The surface this binder covers is a mostly helical face of a LysR family transcriptional regulator from Gammaproteobacteria, with aromatic and aliphatic side chains lying among polar ones. The binder is a 91-residue minibinder that sets two of its helices against that face.

Target sequence: MRVFEAAARNESFAAAAEELFITASAVSHQIKTLEQFLGLVLFRRNKRKVELTPIGHQYLVSVKHALDEI

Starting binder: SEPARRAGIAKVTTLLNLQEKAIRLLREIRERGLGSPEARAEFAFYAELFRDSRKMAIYSIRRLSPEDAAAPKRRLASLTAQFEEEVRLAQ

The two are predicted to dock like this:
Amino acid sequence: MRVFEAAARNESFAAAAEELFITASAVSHQIKTLEQFLGLVLFRRNKRKVELTPIGHQYLVSVKHALDEI
Amino acid sequence: SEPARRAGIAKVTTLLNLQEKAIRLLREIRERGLGSPEARAEFAFYAELFRDSRKMAIYSIRRLSPEDAAAPKRRLASLTAQFEEEVRLAQ
Repeated sequence: MRVFEAAARNESFAAAAEELFITASAVSHQIKTLEQFLGLVLFRRNKRKVELTPIGHQYLVSVKHALDEI
Repeated sequence: SEPARRAGIAKVTTLLNLQEKAIRLLREIRERGLGSPEARAEFAFYAELFRDSRKMAIYSIRRLSPEDAAAPKRRLASLTAQFEEEVRLAQ
């Protein structure tokens, strides 16, 4: 998922939003919807950063493997 | 090993269940109407989730033995056909 990968790489929803030409609110909403859809918590706030949880790191590996195979 | 084999099968099953869930949501959104930009954006969002889960499922199925992969491959083909029909009906 494009939004998830960008948010993980940038460690910021705002930076991901800027990269993808959408609002920070749209990024946050899409991530929340993804987490609800998966039933997983992928991100956590660490001070002023957003960072992956342990399960979030596992999901990122799966996303990157799938992208590389295609 | 047997634990690794079971984990691989479970991961594929989870990914296929997510694909099925995405299809149900796509159908529901389309049936409510795609007249508004908001409805179309919601449809596009779950279509992307389907495609992502499908890519991950393809990768994970390749890691299974041919015996273990047979049923998941058939299910993946069926879900792909259902998805393509939902996209066609939304056009």

Every structure and binding effect here is computed, and none has been measured. At the start, binder Leu18, Lys21, Ala22 and Leu25 on helix 1 join Tyr46 and Leu49 on helix 2 around target Phe37. Farther along, helix 2 meets the target between Tyr59 and Ile70. Both chains have a Tyr59, so watch which is meant. Each design is made from the current lead, the best one so far.

## Design 1: positions 46 and 49

The binder with tyrosine 46 to threonine and leucine 49 to histidine is predicted to be a far weaker hit than the starting design, which stays the lead. Both original helix 2 side chains rest against target Phe37, and the mutant has no reliable placement on the target. Smaller or more polar groups probably cover that ring poorly, though we cannot divide the blame between them.

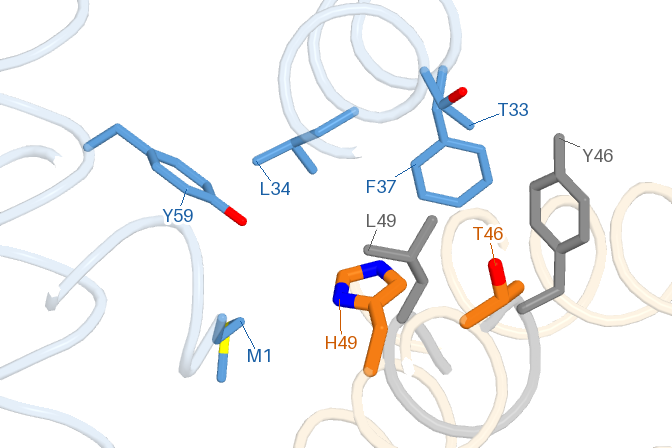
Tyrosine 46 to threonine and leucine 49 to histidine, with old side chains in gray, new ones in orange and target residues, including Leu34 and Phe37, in blue. Each close-up shows one of several predicted models, with close polar atoms joined by dashes; only those that persist from model to model count as bonds in the text.

## Design 2: positions 45 and 56

Changing phenylalanine 45 to valine and methionine 56 to arginine is expected to lower affinity for the target. In the current lead, binder Phe45 lies on target Gln30 and Thr33, while Met56 touches target Tyr59, Ser62 and Ala66. The mutant's pose is uncertain. Losing the ring or putting charge into a packed site could each be costly, and neither mutation is kept.

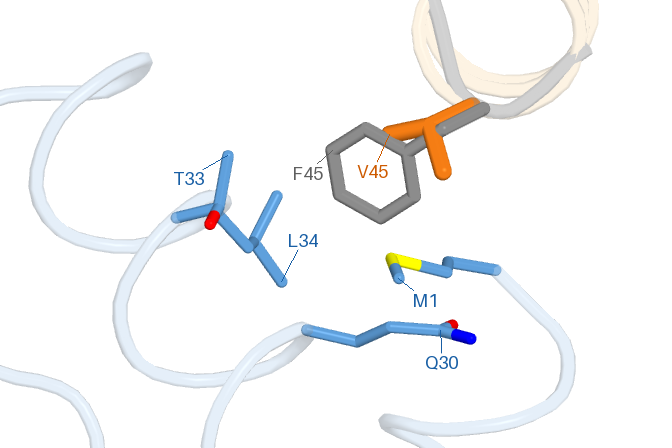
Phenylalanine 45 to valine, overlaid on the earlier pose, near target Gln30, Thr33 and Leu34.

## Design 3: position 56

Here's what methionine 56 to threonine does to this binder: it sharply lowers predicted affinity. No dependable pose emerges, so methionine stays. Threonine is short, polar and branched at the beta carbon, and it probably cannot fill the space methionine occupies beside target Tyr59, Ser62 and Ala66.

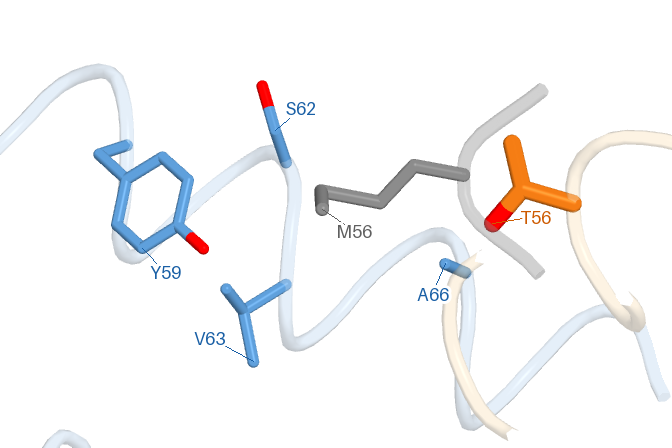
Methionine 56 to threonine beside target Tyr59, Ser62, Val63 and Ala66.

## Design 4: positions 25 and 56

With leucine 25 to glutamate and methionine 56 to arginine, the binder is modelled as a weaker hit than the current lead, and the pair is dropped. Binder Leu25 normally touches target Phe37 from helix 1, so both mutations replace a nonpolar contact with a charge. Stripping water from those charges is a plausible cost, but the complex is too uncertain to show where they go.

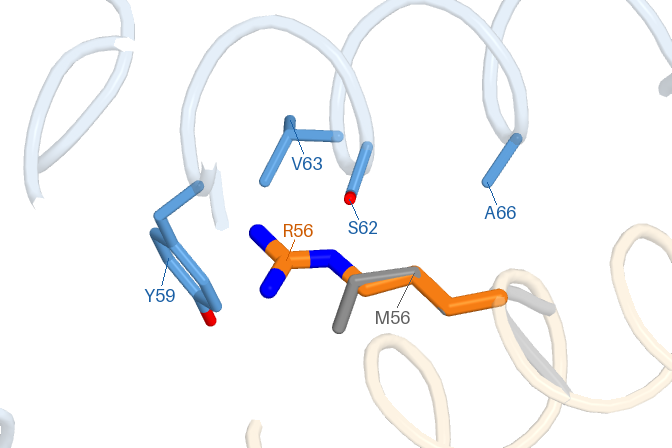
Methionine 56 to arginine, overlaid on the earlier pose, with target Tyr59, Ser62, Val63 and Ala66.

## Design 5: position 18

Leucine 18 to tryptophan is expected to raise affinity for the target greatly. From helix 1, leucine reaches target Phe37 and Leu38. The indole keeps both and extends to target Leu40 and Tyr59, so the gain probably comes from burying more of this hydrophobic patch. Binder Tyr59 loses its contact with target Glu69, apparently an affordable price. This becomes the current lead.

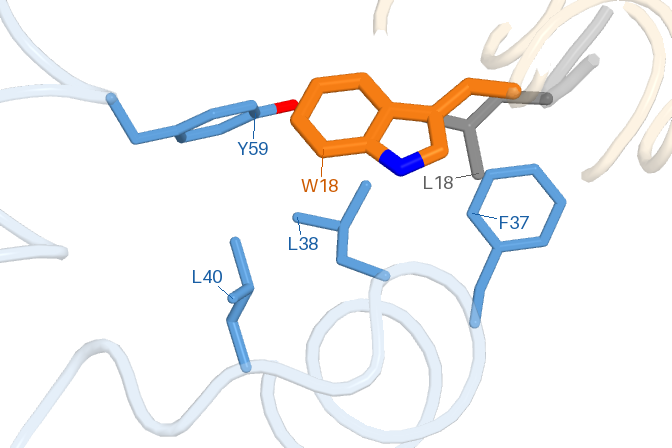
Leucine 18 to tryptophan with target Phe37, Leu38, Leu40 and Tyr59.

## Design 6: position 56

Here's what methionine 56 to isoleucine does: it lowers computed affinity by a wide margin. In the current lead, binder Met56 contacts target Met1, Tyr59, Ser62 and Val63. Isoleucine keeps Ser62 and picks up Ala66, but loses the rest. Since it is hydrophobic too, the difference seems to lie in the reach and flexibility of methionine, which is retained.

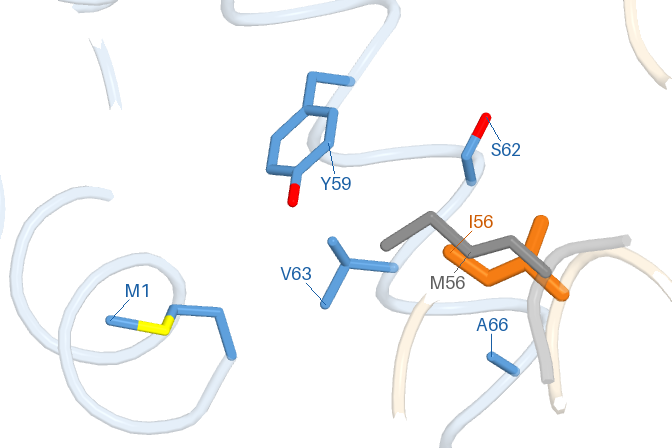
Methionine 56 to isoleucine among target Met1, Tyr59, Ser62, Val63 and Ala66.

## Design 7: position 56

The binder with methionine 56 to valine is predicted to be a much weaker hit than the current lead and is set aside. It cannot be placed with confidence, so we have no new contacts to compare. Valine shares its beta branch with threonine and isoleucine, suggesting that bulk near the backbone is a poor substitute for a chain that extends to target Tyr59.

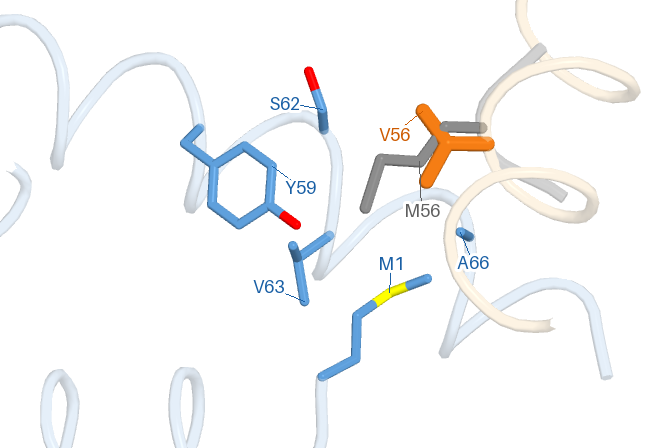
Methionine 56 to valine among target Met1, Tyr59, Ser62, Val63 and Ala66.

## Design 8: position 21

Lysine 21 to asparagine is expected to lower affinity severely, so lysine stays. This helix 1 residue both leans on target Phe37 and donates a hydrogen bond to its backbone. Asparagine can also donate hydrogen bonds but is probably too short to do both jobs, although there is no trustworthy pose to confirm that.

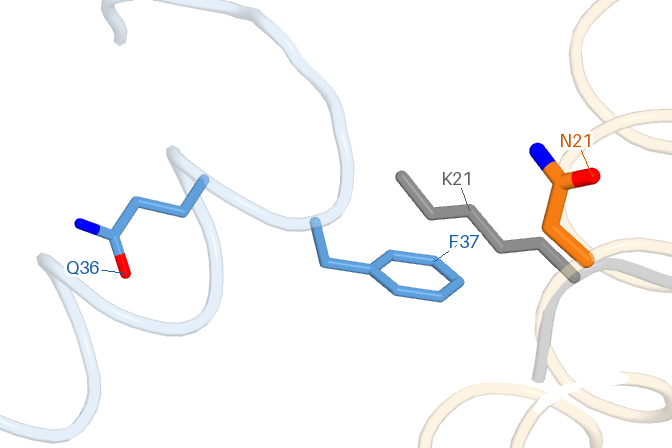
Lysine 21 to asparagine next to target Gln36 and Phe37.

## Design 9: positions 21 and 46

Here's what lysine 21 to arginine with tyrosine 46 to leucine does: predicted affinity falls steeply, and the lead stands. Both original residues touch target Phe37, and the mutant has no well-defined bound position. Arginine preserves charge and leucine offers a nonpolar surface, so shape may matter around this ring. Either mutation could account for the loss.

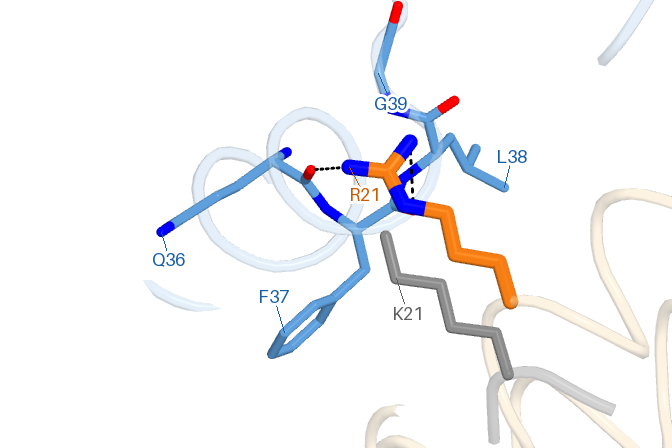
Lysine 21 to arginine beside target Gln36, Phe37, Leu38 and Gly39.

## Design 10: positions 18 and 59

With tryptophan 18 to valine and tyrosine 59 to asparagine, the binder is modelled as a far weaker hit than the current lead. The pair removes the indole covering target Phe37, Leu38, Leu40 and Tyr59, along with the helix 2 ring resting on target His65. No convincing pose remains. Lost aromatic packing is the likely cause, and neither mutation goes forward.

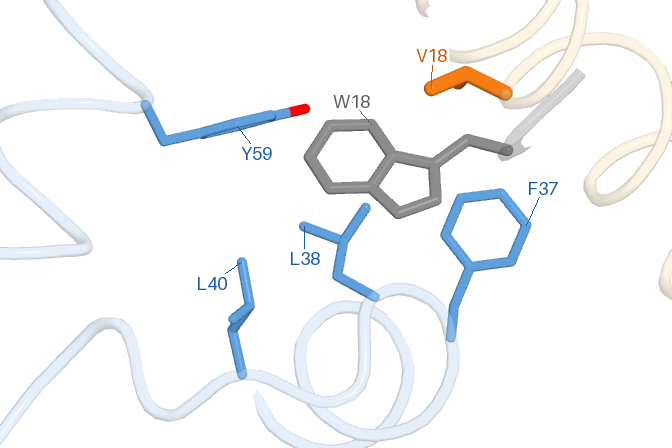
Tryptophan 18 to valine facing target Phe37, Leu38, Leu40 and Tyr59.

## Design 11: positions 48 and 60

Changing glutamate 48 to aspartate and serine 60 to aspartate is expected to raise affinity for the target. Neither helix 2 position makes a persistent target contact before or after, so the contacts do not explain the gain, and we cannot credit either mutation alone. Both are carried into the new lead.

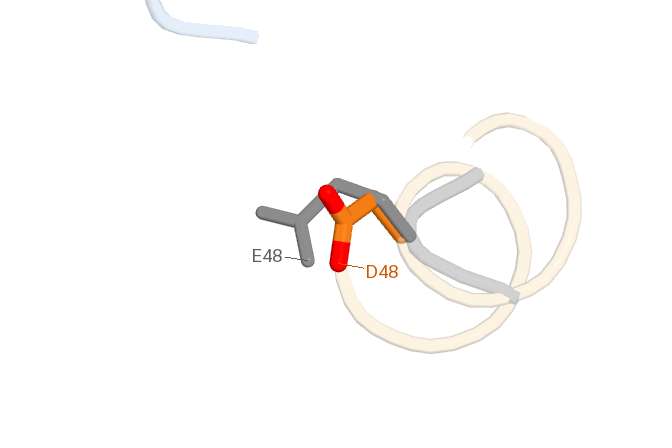
Glutamate 48 to aspartate, with no target residue near enough to draw.

## Design 12: positions 59 and 62

Here's what tyrosine 59 to arginine with arginine 62 to leucine does: it greatly lowers predicted affinity. In the current lead, binder Tyr59 sits against target His65, while Arg62 only grazes target Ile70. The mutant's placement is unresolved. Losing the ring contact may matter, as may moving a positive charge near target Glu69. The pair is discarded.

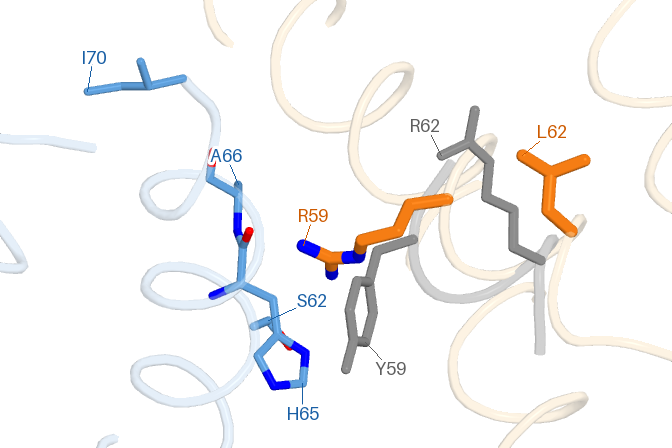
Tyrosine 59 to arginine and arginine 62 to leucine near target Ser62, His65, Ala66 and Ile70.

## Design 13: positions 18 and 49

The binder with tryptophan 18 to leucine and leucine 49 to valine is computed to be a far weaker hit than the current lead, which stays. Leu18 holds target Phe37 and Leu38 but gives up Leu40 and Tyr59. Val49 holds target Phe37 but gives up Leu34, and binder Lys11 loses its hydrogen bond to target Ser62. Undoing design 5 probably explains much of the drop, leaving valine's share unknown.

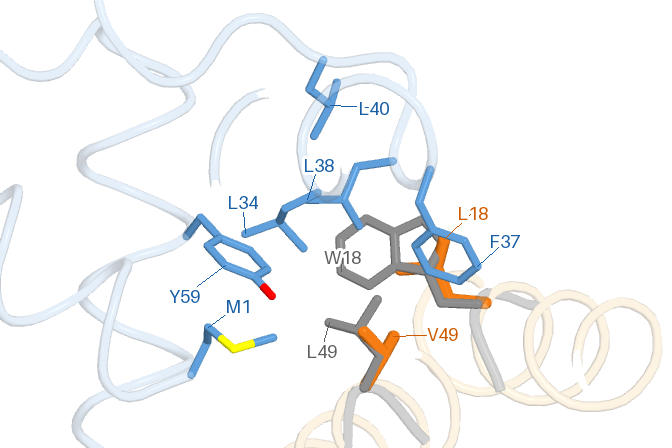
Tryptophan 18 to leucine and leucine 49 to valine with target Leu34, Phe37, Leu38, Leu40 and Tyr59.

## Design 14: position 63

Arginine 63 to asparagine is expected to leave affinity essentially intact. Neither side chain engages the target consistently from this spot on helix 2, which fits the neutral result. The current lead keeps its arginine.

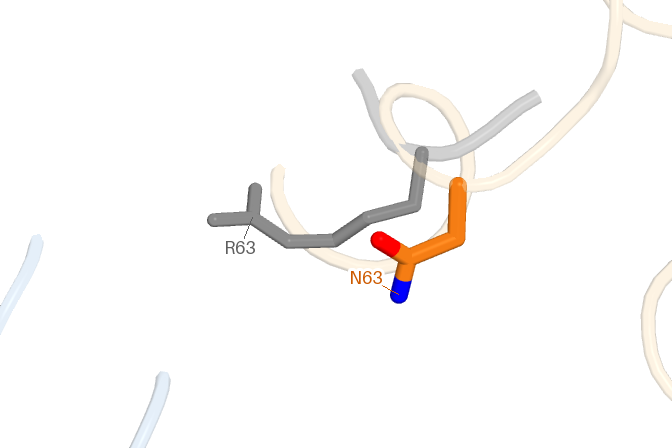
Arginine 63 to asparagine, with no target residue close enough to show.

## Design 15: position 53

Here's what serine 53 to leucine does to this binder: it raises predicted affinity. Serine has no stable target contact, whereas leucine reaches from helix 2 to target Phe37. It probably buries more of the ring, and it also favors a helix more than serine does. Binder Trp18 loses touch with target Tyr59, so that particular contact appears dispensable here. This design becomes the current lead.

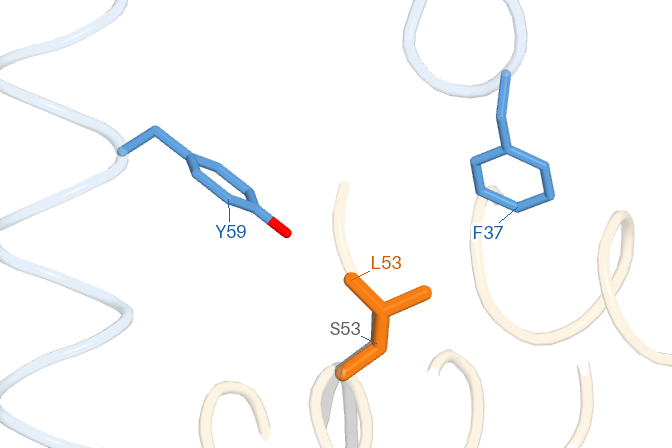
Serine 53 to leucine with target Phe37 and Tyr59.

## Design 16: position 53

With leucine 53 to phenylalanine, the binder is predicted to be a comparable hit to the current lead. The ring keeps target Phe37 and adds target Leu38 and Tyr59, and binder Trp18 regains that same tyrosine. The site seems to accept either hydrophobic residue, but the contacts do not tell us why broader packing brings no benefit. Leucine is kept.

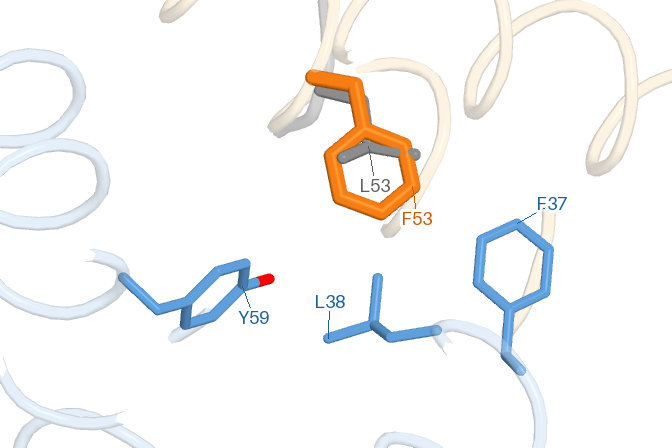
Leucine 53 to phenylalanine with target Phe37, Leu38 and Tyr59.

## Design 17: position 52

Aspartate 52 to asparagine is expected to leave affinity about where it is. Both side chains lie against target Met1 from helix 2. They are nearly the same shape, which suggests that the negative charge contributes little here. The lead is unchanged.

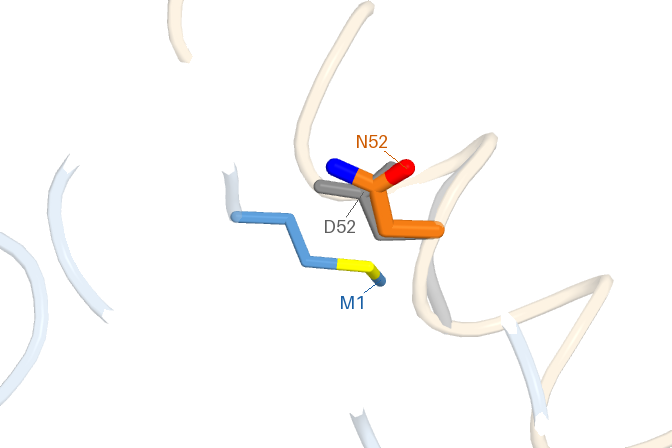
Aspartate 52 to asparagine beside target Met1.

## The resulting binder

The best overall is design 15, which carries leucine 18 to tryptophan, glutamate 48 to aspartate, serine 53 to leucine and serine 60 to aspartate. Its interface is modelled with confidence, and it is predicted to bind far better than the starting design.

Final binder: SEPARRAGIAKVTTLLNWQEKAIRLLREIRERGLGSPEARAEFAFYADLFRDLRKMAIYDIRRLSPEDAAAPKRRLASLTAQFEEEVRLAQ

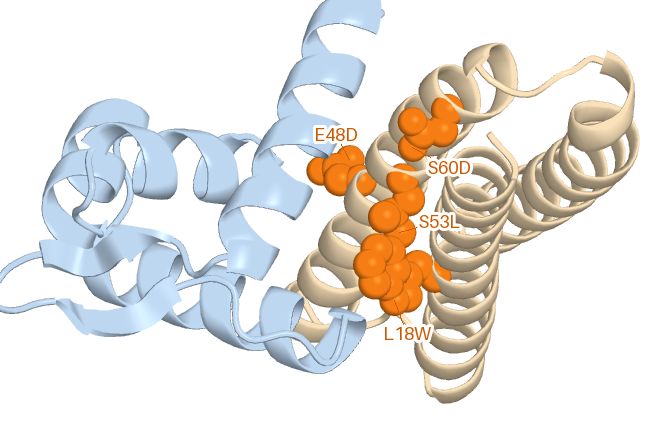
The final complex, with the target in pale blue, the binder in pale orange and side chains that differ from the start as orange spheres.

## What this target wants

The predictions favor a hydrophobic enclosure around target Phe37 and its neighboring leucines. The clearest support is for tryptophan at binder position 18, leucine or phenylalanine at 53, and lysine at 21, which reaches the backbone of target Phe37. Binder Ala22, Leu25, Tyr46 and Leu49 complete the enclosure, flanked by Phe45 on target Gln30 and Thr33. Their individual importance is less certain, since Ala22 is never mutated and the others change only in pairs.

Along helix 2, the predictions strongly favor the long, unbranched Met56 against target Tyr59, Ser62 and Val63. They also favor keeping binder Tyr59 and Arg62, tested only together, which in the final model form a hydrogen bond to target His65 and a salt bridge to target Glu69, respectively. Binder positions 52 and 63 tolerate asparagine, and the aspartates at 48 and 60 help as a pair for no evident structural reason.

The changes to avoid, by these predictions, are beta-branched residues at 56, a short side chain at 21, a smaller one at 18 and, more tentatively, shrinking or charging the other nonpolar contacts.